# An antibody against the strands of a DUF3237 protein

The surface this antibody covers is a set of strands and adjoining loops on a DUF3237 domain-containing protein from Nitrososphaerota. The binder is an Fv, made of a heavy and a light variable domain. All structures and effects on binding described here are computed estimates, and none has been tested by experiment.

The target sequence: MGLGEKLFEEVGKITNFKVVKVHPLEGITTEISFASDVRGIGRFPSGKNLASGTMTRYPHGIIDATWQGTLTTENDEQFVWWSHEKGKVLQGGKINGLNIVTGFTNSQNLSWMNTLIIVVELAASVNSDEFCAVAYEWSEKDG

The starting antibody: VH: QVQLQESGPGLVKPSQTLSLTCSFSGFSLNEKNVGVGWIRQPSGKGLEWLAYIYWDDDKRYNPSLKSRLTISKDTSKNQVSLKITSVTAADTAVYFCARGDTYYFEYWGQGTLVTVSS VL: DIQMTQSTSSLSASVGDRVTITCRASQRISLYLAWYQQKPGKAVKLLIYYALMLQSGVPSRFSGSGSGTDYTLTISSLQQEDFATYFCQQYEDEPLTFGQGTKLEIK

Computed backbone of the complex, before any changes:
Amino acid sequence: MGLGEKLFEEVGKITNFKVVKVHPLEGITTEISFASDVRGIGRFPSGKNLASGTMTRYPHGIIDATWQGTLTTENDEQFVWWSHEKGKVLQGGKINGLNIVTGFTNSQNLSWMNTLIIVVELAASVNSDEFCAVAYEWSEKDG
Amino acid sequence: QVQLQESGPGLVKPSQTLSLTCSFSGFSLNEKNVGVGWIRQPSGKGLEWLAYIYWDDDKRYNPSLKSRLTISKDTSKNQVSLKITSVTAADTAVYFCARGDTYYFEYWGQGTLVTVSS
Amino acid sequence: DIQMTQSTSSLSASVGDRVTITCRASQRISLYLAWYQQKPGKAVKLLIYYALMLQSGVPSRFSGSGSGTDYTLTISSLQQEDFATYFCQQYEDEPLTFGQGTKLEIK
Repeated sequence: MGLGEKLFEEVGKITNFKVVKVHPLEGITTEISFASDVRGIGRFPSGKNLASGTMTRYPHGIIDATWQGTLTTENDEQFVWWSHEKGKVLQGGKINGLNIVTGFTNSQNLSWMNTLIIVVELAASVNSDEFCAVAYEWSEKDG
Repeated sequence: QVQLQESGPGLVKPSQTLSLTCSFSGFSLNEKNVGVGWIRQPSGKGLEWLAYIYWDDDKRYNPSLKSRLTISKDTSKNQVSLKITSVTAADTAVYFCARGDTYYFEYWGQGTLVTVSS
Repeated sequence: DIQMTQSTSSLSASVGDRVTITCRASQRISLYLAWYQQKPGKAVKLLIYYALMLQSGVPSRFSGSGSGTDYTLTISSLQQEDFATYFCQQYEDEPLTFGQGTKLEIK
């Protein structure tokens, strides 16, 4: 079992955030909005992503988050999506995360996307509002 | 396995046209969003991007050289070609082809030296 | 045109050292930056893309950081095979442009 075909690459920027809970032993919970550019690979469409979510950073550097958003493709098609993230804050404030993403579209041209399970590797920094990501189809490998 | 290999004339006289061919395997330019670029490196100097061609025949050129460059592909032969007209000694360099689907170059050839000399 | 500057042309280090190589863009490039390794007689090798992402098959001692105009390649514990020339490249806008290179030499 492993990662399949690369689906897209993404660069994005946090557009808004709000700290909603602070606890010295349970961590910090933040509501976050972001916008990003998605560069599709192969059949995956390019477009612009608008999203929001809730992220909790625990004192030991583990991150749990949930996200939701919409990808508007270059052909003005919509793919709505939801994800769950697990991440880590590493030395120097670097954040590495993994998202499991599923979504839905009414577009006939993109209906193949309705069955995708998308694995997104994310990199960011606690000191920056920019992030990048690379996404793969989760699929069974032969071998 | 993705592999690219450059071939060229080795030696070209000034004012002639330099023709380069990139032969590749492990992918096809029929695949959506696949692209191949040309980069050169004069001896002891940095890298200079020359041109890029996409699977849909979209072509991009370095503006400083655009009037002298022509990039083309032959998808059936898995080849990309670059021509540089009116060469001078300044065109002496190692020439690389590279696959780069999103404008950074994931796979490179080993390079071929072209010398412009009388 | 976006100019990429690697202010250090040559850098001496010993096996086991932590090494940093810097690259500055003449304007903001929003993480559209790659790092390459070049050795004589060998194909150029991609190390880092989107400034932060490690290319598959590249050892984890390599890492990238930075944002805006200032970017850094770090080798956490230098190995014998890491002595090479390192280039940055921006791909925010055309023409695609490279830094001048930083040669990493054995001390």

Numbering runs sequentially along each chain. Binder residues are marked heavy or light, and all others belong to the target. Each variant is made from and compared with the reference, the best design so far.

## The center, around target Glu9 and Arg39

How is the favorability of binding affected by mutating heavy threonine 102 to histidine and light tyrosine 32 to arginine? It is predicted to go down, so the starting design remains the reference. Heavy His102 hydrogen bonds to target Arg39 but lacks threonine's bond to Glu9, and light Tyr50 loses its bond to Glu9 too. Light Arg32 trades contact with Val11 for a salt bridge to Asp37. Depriving the Glu9 carboxylate of partners may be the cost, though neither mutation is tested alone.

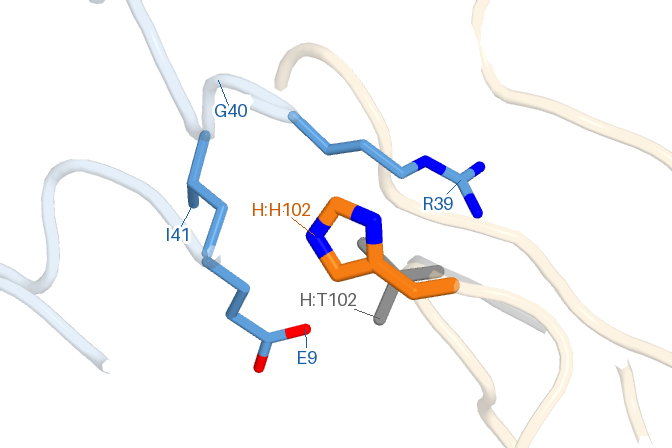
Heavy threonine 102 to histidine, with the old side chain in gray, the new one in orange, and target Glu9, Arg39, Gly40 and Ile41 in blue. The close-ups each come from a single predicted structure, whose polar contacts are dashed; the text counts only contacts that most of the models share.

Is binding preserved on changing light tyrosine 32 to alanine and light tyrosine 50 to glycine? No, predicted binding is greatly reduced, and the variant is dropped. In the reference, both rings rest against target Val11, and light Tyr50 also contacts Cys132 and hydrogen bonds to Glu9. The variant cannot be placed reliably on the target, plausibly because so much packing surface is gone.

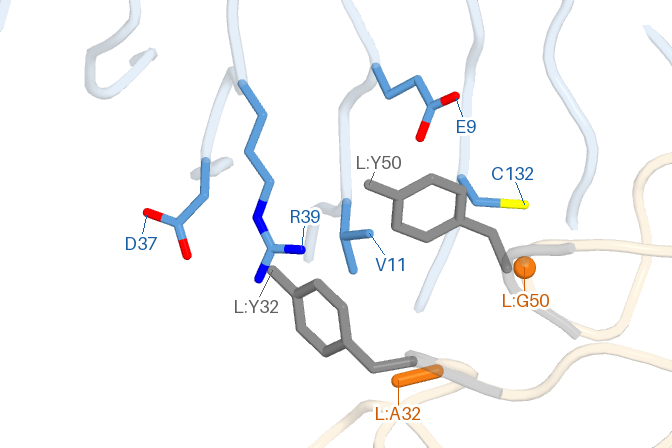
Light tyrosine 50 to glycine and tyrosine 32 to alanine, beside target Glu9, Val11, Asp37, Arg39 and Cys132.

How would binding shift with light tyrosine 32 to leucine and light methionine 53 to threonine? It is expected to weaken sharply, and the reference stands. Light Met53 lies across target Glu121, Cys132 and Val134, a span that threonine may be too short to cover, while leucine removes the ring beside Val11. No dependable bound structure emerges to show which matters more.

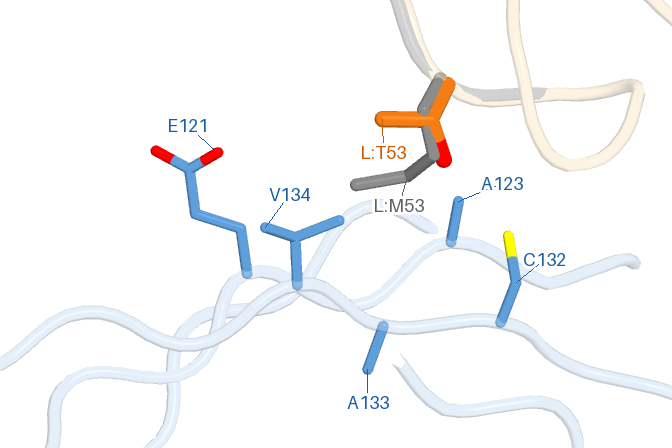
Light methionine 53 to threonine, overlaid on the earlier design's pose, near target Glu121, Cys132 and Val134.

What do heavy aspartate 101 to leucine and heavy threonine 102 to asparagine do to the favorability of binding? It rises in the prediction, and this variant becomes the reference. Heavy Asp101 has no consistent target contact, whereas leucine settles against Glu9 and Ile41. Heavy Asn102 keeps threonine's hydrogen bonds to Glu9 and Arg39, and light Tyr32 gains contact with Arg39. Replacing an acid near Glu9 with nonpolar packing is a likely benefit, but the credit belongs to the pair.

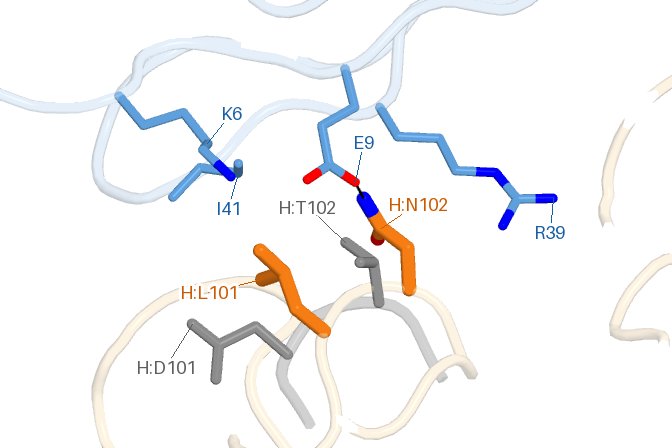
Heavy aspartate 101 to leucine and threonine 102 to asparagine, with target Lys6, Glu9, Arg39 and Ile41.

## The flanks, around CDR-H1 and CDR-L1

Does binding hold with heavy asparagine 33 to glycine, heavy valine 34 to isoleucine and light tyrosine 32 to arginine? Yes, it is essentially preserved in the model, and the reference is unchanged. Heavy Gly33 gives up a hydrogen bond to the backbone of target Gly40, and heavy position 34 has no lasting contact either way. Light Arg32 exchanges packing on Val11 and Arg39 for a salt bridge to Asp37, but sits near the positive charge of Arg39. Gains and losses may roughly cancel.

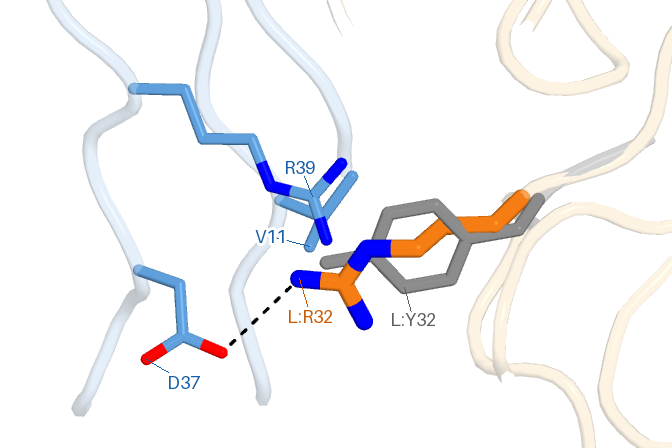
Light tyrosine 32 to arginine, with target Val11, Asp37 and Arg39.

How would binding respond to heavy glutamate 31 to isoleucine? It is predicted to strengthen, and the mutation is carried forward. Glutamate makes no stable contact, and isoleucine only grazes target Ile41 and Gly42. Elsewhere, heavy Asn102 loses its backbone hydrogen bond to Arg39, and target Lys94 switches backbone partners from light Leu52 to light Gly64. A nonpolar residue may suit this uncharged stretch of loop, but the contacts do not clearly explain the gain.

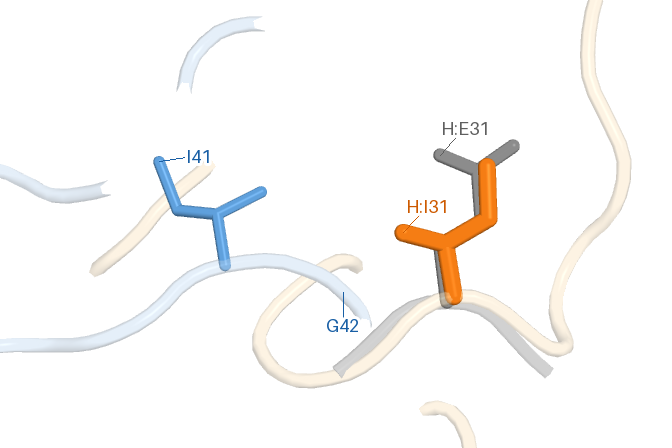
Heavy glutamate 31 to isoleucine, beside target Ile41 and Gly42.

How does light leucine 31 to phenylalanine affect the favorability of binding? The computed favorability falls steeply, so leucine stays. The ring keeps leucine's contacts with target Glu130 and Phe131 and adds Cys132, while light Gly64 loses its backbone bond to Lys94. The extra bulk may disturb how the light chain sits, although these modest contact changes hardly account for so large a drop.

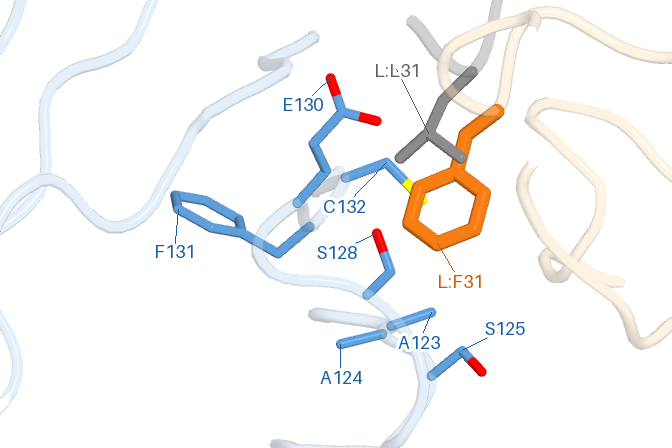
Light leucine 31 to phenylalanine, among target residues including Glu130, Phe131 and Cys132.

Is binding preserved with heavy asparagine 33 to glycine, heavy tyrosine 103 to aspartate and light tyrosine 32 to arginine? It is predicted to be preserved and improved, and all three mutations enter the reference. Heavy Asp103 brushes target Arg39, where tyrosine by now has no regular contact. Light Arg32 again swaps its packing for a salt bridge to Asp37, close to Arg39.

Heavy Gly33 loses the bond to Gly40, but neighboring heavy Lys32 now rests on Gly40 and hydrogen bonds to the Phe44 backbone. Light Leu52 regains its bond to Lys94, while light Ser30 loses one to Glu130. The aspartate may ease the crowding of positive charge around Arg39, though no variant isolates it.

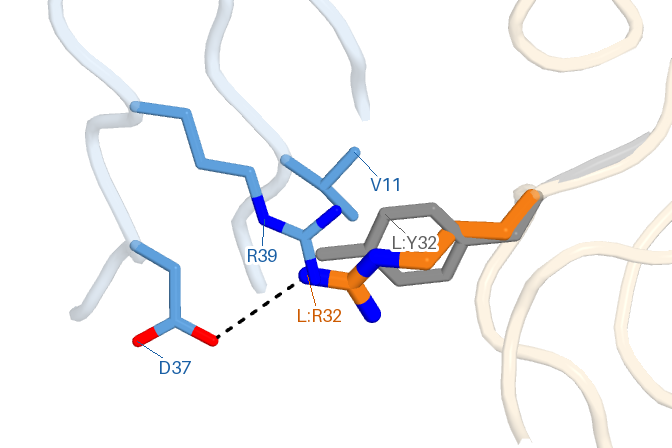
Light tyrosine 32 to arginine, shown against target Val11, Asp37 and Arg39.

## Across the strands, from target Ala123 to Ile41

How would binding shift if the binder took on light leucine 52 to aspartate? It would be expected to weaken greatly, and the mutation is left behind. Leucine covers target Ala123, Ala124 and Cys132, and its backbone hydrogen bonds to Lys94. Aspartate retains only Ala123, and light Met53 loses contact with Glu121. This largely nonpolar patch probably offers a carboxylate little in return for shedding its water.

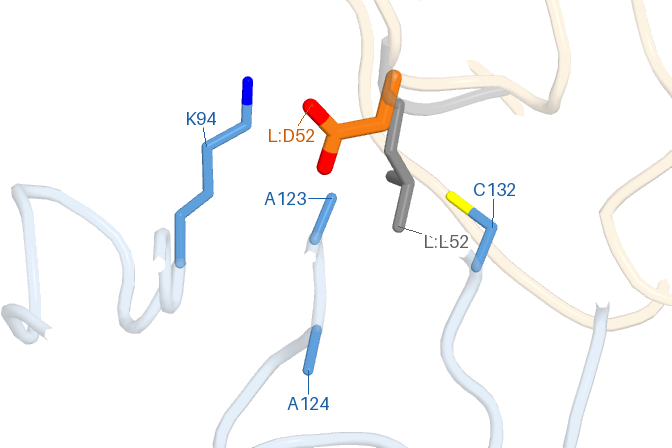
Light leucine 52 to aspartate, with target Lys94, Ala123, Ala124 and Cys132.

What happens to the favorability of binding on returning light arginine 32 to tyrosine? It is about the same in the prediction, and the reference keeps arginine. Tyrosine gives up the salt bridge to target Asp37, removes the like charge beside Arg39, and lies against Val11 and Arg39. The two arrangements seem comparable, so the arginine alone is unlikely to explain the earlier gain.

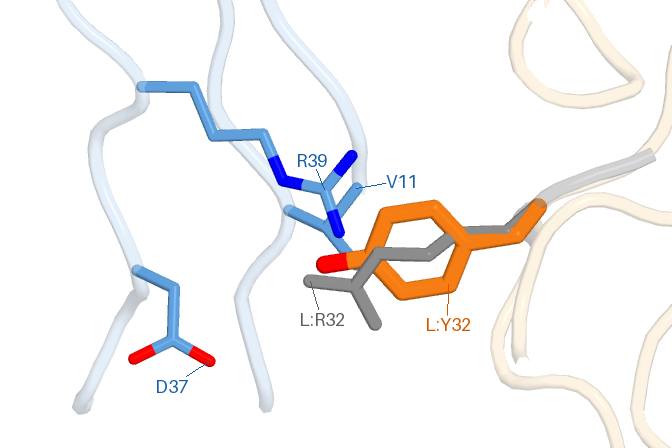
Light arginine 32 to tyrosine, near target Val11, Asp37 and Arg39.

Is binding maintained with heavy leucine 101 to phenylalanine? No, modeled binding is reduced, and leucine is retained. Phenylalanine still meets target Ile41 but no longer Glu9, and heavy Lys32 comes away from Gly40. Both side chains are hydrophobic, which suggests that leucine's smaller, branched shape fits better.

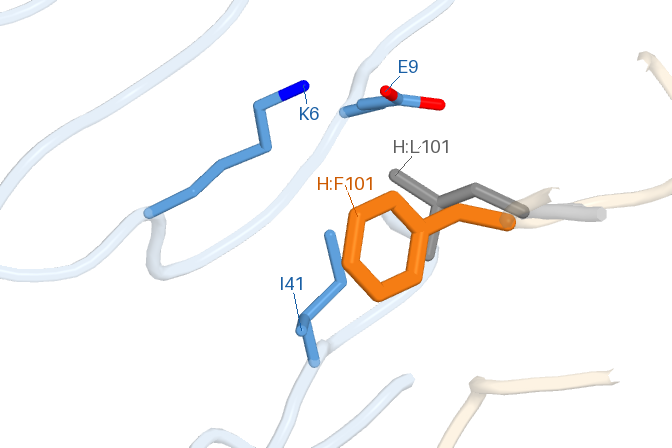
Heavy leucine 101 to phenylalanine, with target Lys6, Glu9 and Ile41.

How would binding change with heavy aspartate 103 to tyrosine, light leucine 52 to valine and light methionine 53 to tyrosine? It would likely weaken, by the prediction, so none is kept. Light Tyr53 forms new hydrogen bonds to the backbones of target Glu121, Ala123 and Cys132. However, the shorter light Val52 only skims Ala123 and Cys132 and lacks the bond to Lys94. Heavy position 103 still brushes Arg39 but loses its charge. Any of the three could be responsible.

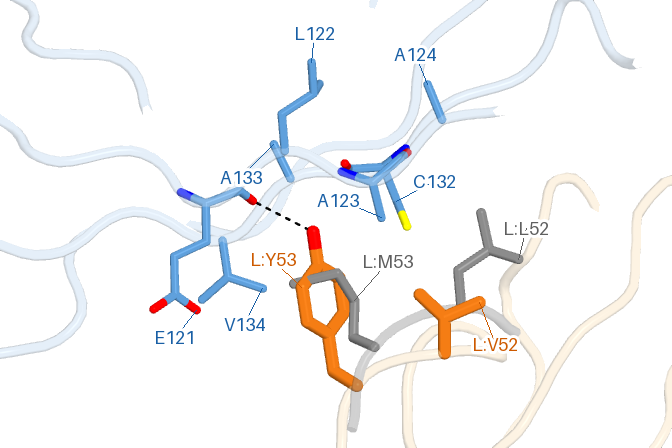
Light methionine 53 to tyrosine and leucine 52 to valine, over target Glu121 to Ala124 and Cys132 to Val134.

## The charged side chains of target Lys6, Arg39 and Glu130

How is the favorability of binding affected by light tyrosine 49 to glutamate? It is computed to decline, and the reference stands. This framework tyrosine makes faint contact with target Lys6, Glu9, Val134 and Tyr136. Glutamate forms a salt bridge to Lys6 but also approaches Glu9, where repulsion may outweigh the attraction.

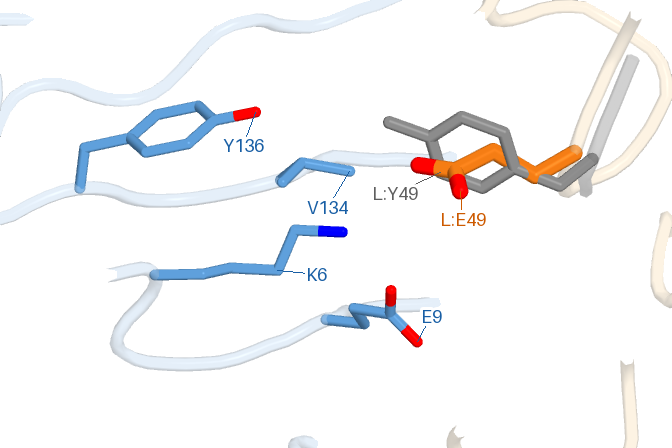
Light tyrosine 49 to glutamate, with target Lys6, Glu9, Val134 and Tyr136.

Is binding preserved with heavy asparagine 102 to phenylalanine, light glutamine 55 to glutamate and light tyrosine 91 to phenylalanine? Yes, predicted binding is essentially level, and the reference does not change. Heavy Phe102 loses the hydrogen bond to target Glu9, keeps contact with Arg39 and adds Ile41. Light Phe91 just reaches Arg39, while light position 55 still has no firm contact. The added packing may offset the loss, along with new hydrogen bonds from light Tyr50 to Arg39 and light Ser30 to Glu130.

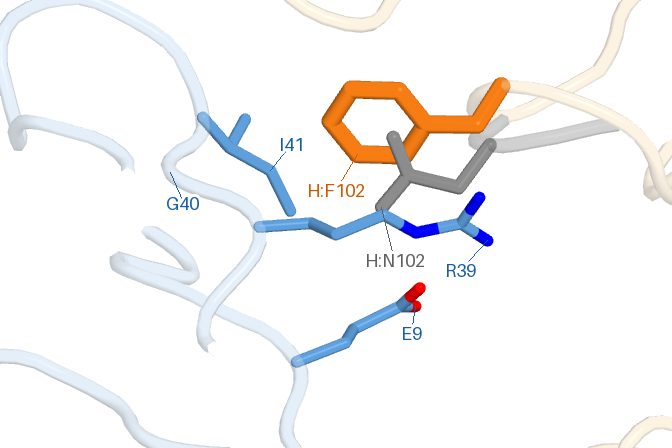
Heavy asparagine 102 to phenylalanine, beside target Glu9, Arg39, Gly40 and Ile41.

How would binding shift with heavy glycine 33 to glutamate and light leucine 31 to phenylalanine? It is predicted to weaken markedly, and the variant is set aside. Where glycine grazes target Gly40, heavy Glu33 forms a salt bridge to Arg39. Light Phe31 keeps contact with Glu130 and Phe131, but light Gly68 loses its backbone bond to Glu130. Phenylalanine is the likelier cause, given its large predicted cost alone.

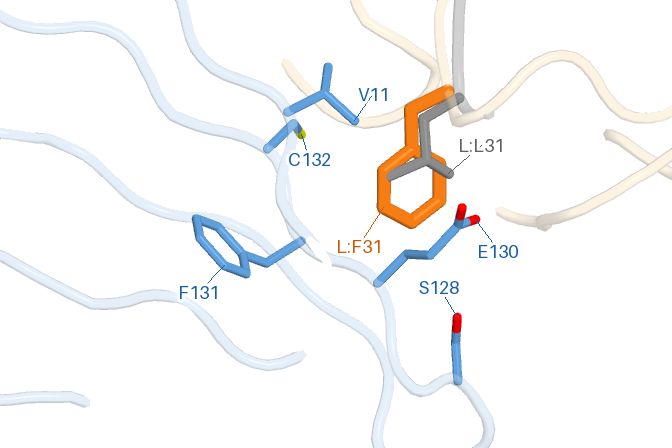
Light leucine 31 to phenylalanine, with target Val11, Ser128, Glu130, Phe131 and Cys132.

What do heavy asparagine 102 to methionine, light serine 30 to lysine and light leucine 31 to histidine do to the favorability of binding? It drops a long way in the prediction, and the reference remains. Methionine cannot replace asparagine's hydrogen bond to target Glu9, lysine adds length and charge where serine skims Val11 and Glu130, and histidine substitutes a polar ring for the leucine against Phe131. The bound arrangement is too uncertain to assign a cause.

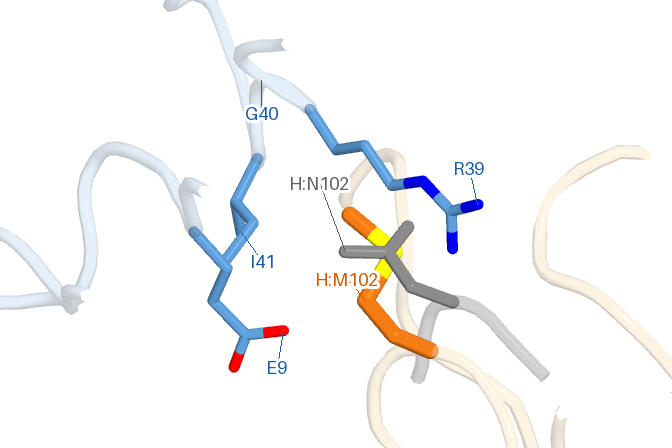
Heavy asparagine 102 to methionine, near target Glu9, Arg39, Gly40 and Ile41.

## The interface as a whole

The best design carries heavy glutamate 31 to isoleucine, asparagine 33 to glycine, aspartate 101 to leucine, threonine 102 to asparagine and tyrosine 103 to aspartate, together with light tyrosine 32 to arginine. It is predicted to bind far better than the start, and its interface is modeled with confidence.

Its sequence: VH: QVQLQESGPGLVKPSQTLSLTCSFSGFSLNIKGVGVGWIRQPSGKGLEWLAYIYWDDDKRYNPSLKSRLTISKDTSKNQVSLKITSVTAADTAVYFCARGLNDYFEYWGQGTLVTVSS VL: DIQMTQSTSSLSASVGDRVTITCRASQRISLRLAWYQQKPGKAVKLLIYYALMLQSGVPSRFSGSGSGTDYTLTISSLQQEDFATYFCQQYEDEPLTFGQGTKLEIK

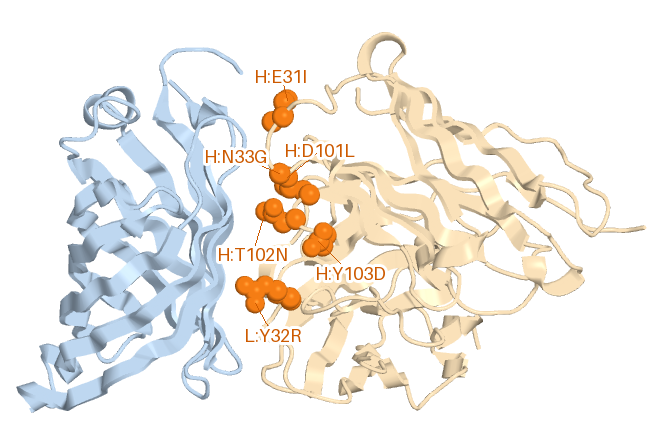
The final complex, with the target in pale blue, the binder in pale orange and side chains that differ from the start as orange spheres.

The predictions favor hydrogen bond donors around target Glu9, supplied here by heavy Asn102, heavy Tyr104 and light Tyr50, with leucine alongside at heavy 101. They also favor aliphatic packing from the light chain: light Leu31 on Glu130 and Phe131, light Leu52 on Ala123, Ala124 and Cys132, and light Met53 on Glu121, Cys132 and Val134. At the edges, heavy Lys32 holds the backbone of the Gly42 loop, light Arg28 pairs with Glu130, and isoleucine is preferred to glutamate at heavy 31.

There is some freedom near target Arg39. Light 32 accepts arginine or tyrosine, and heavy 102 tolerates phenylalanine in the one combination tried. Heavy Gly33 and heavy Asp103 are supported only as part of a group.

The predictions argue against phenylalanine at light 31 or heavy 101, against an acid at light 49 or 52, and against stripping the rings from light 32 and 50 together. On this surface, a new salt bridge or hydrogen bond needs to be weighed against nearby like charges and the packing it displaces.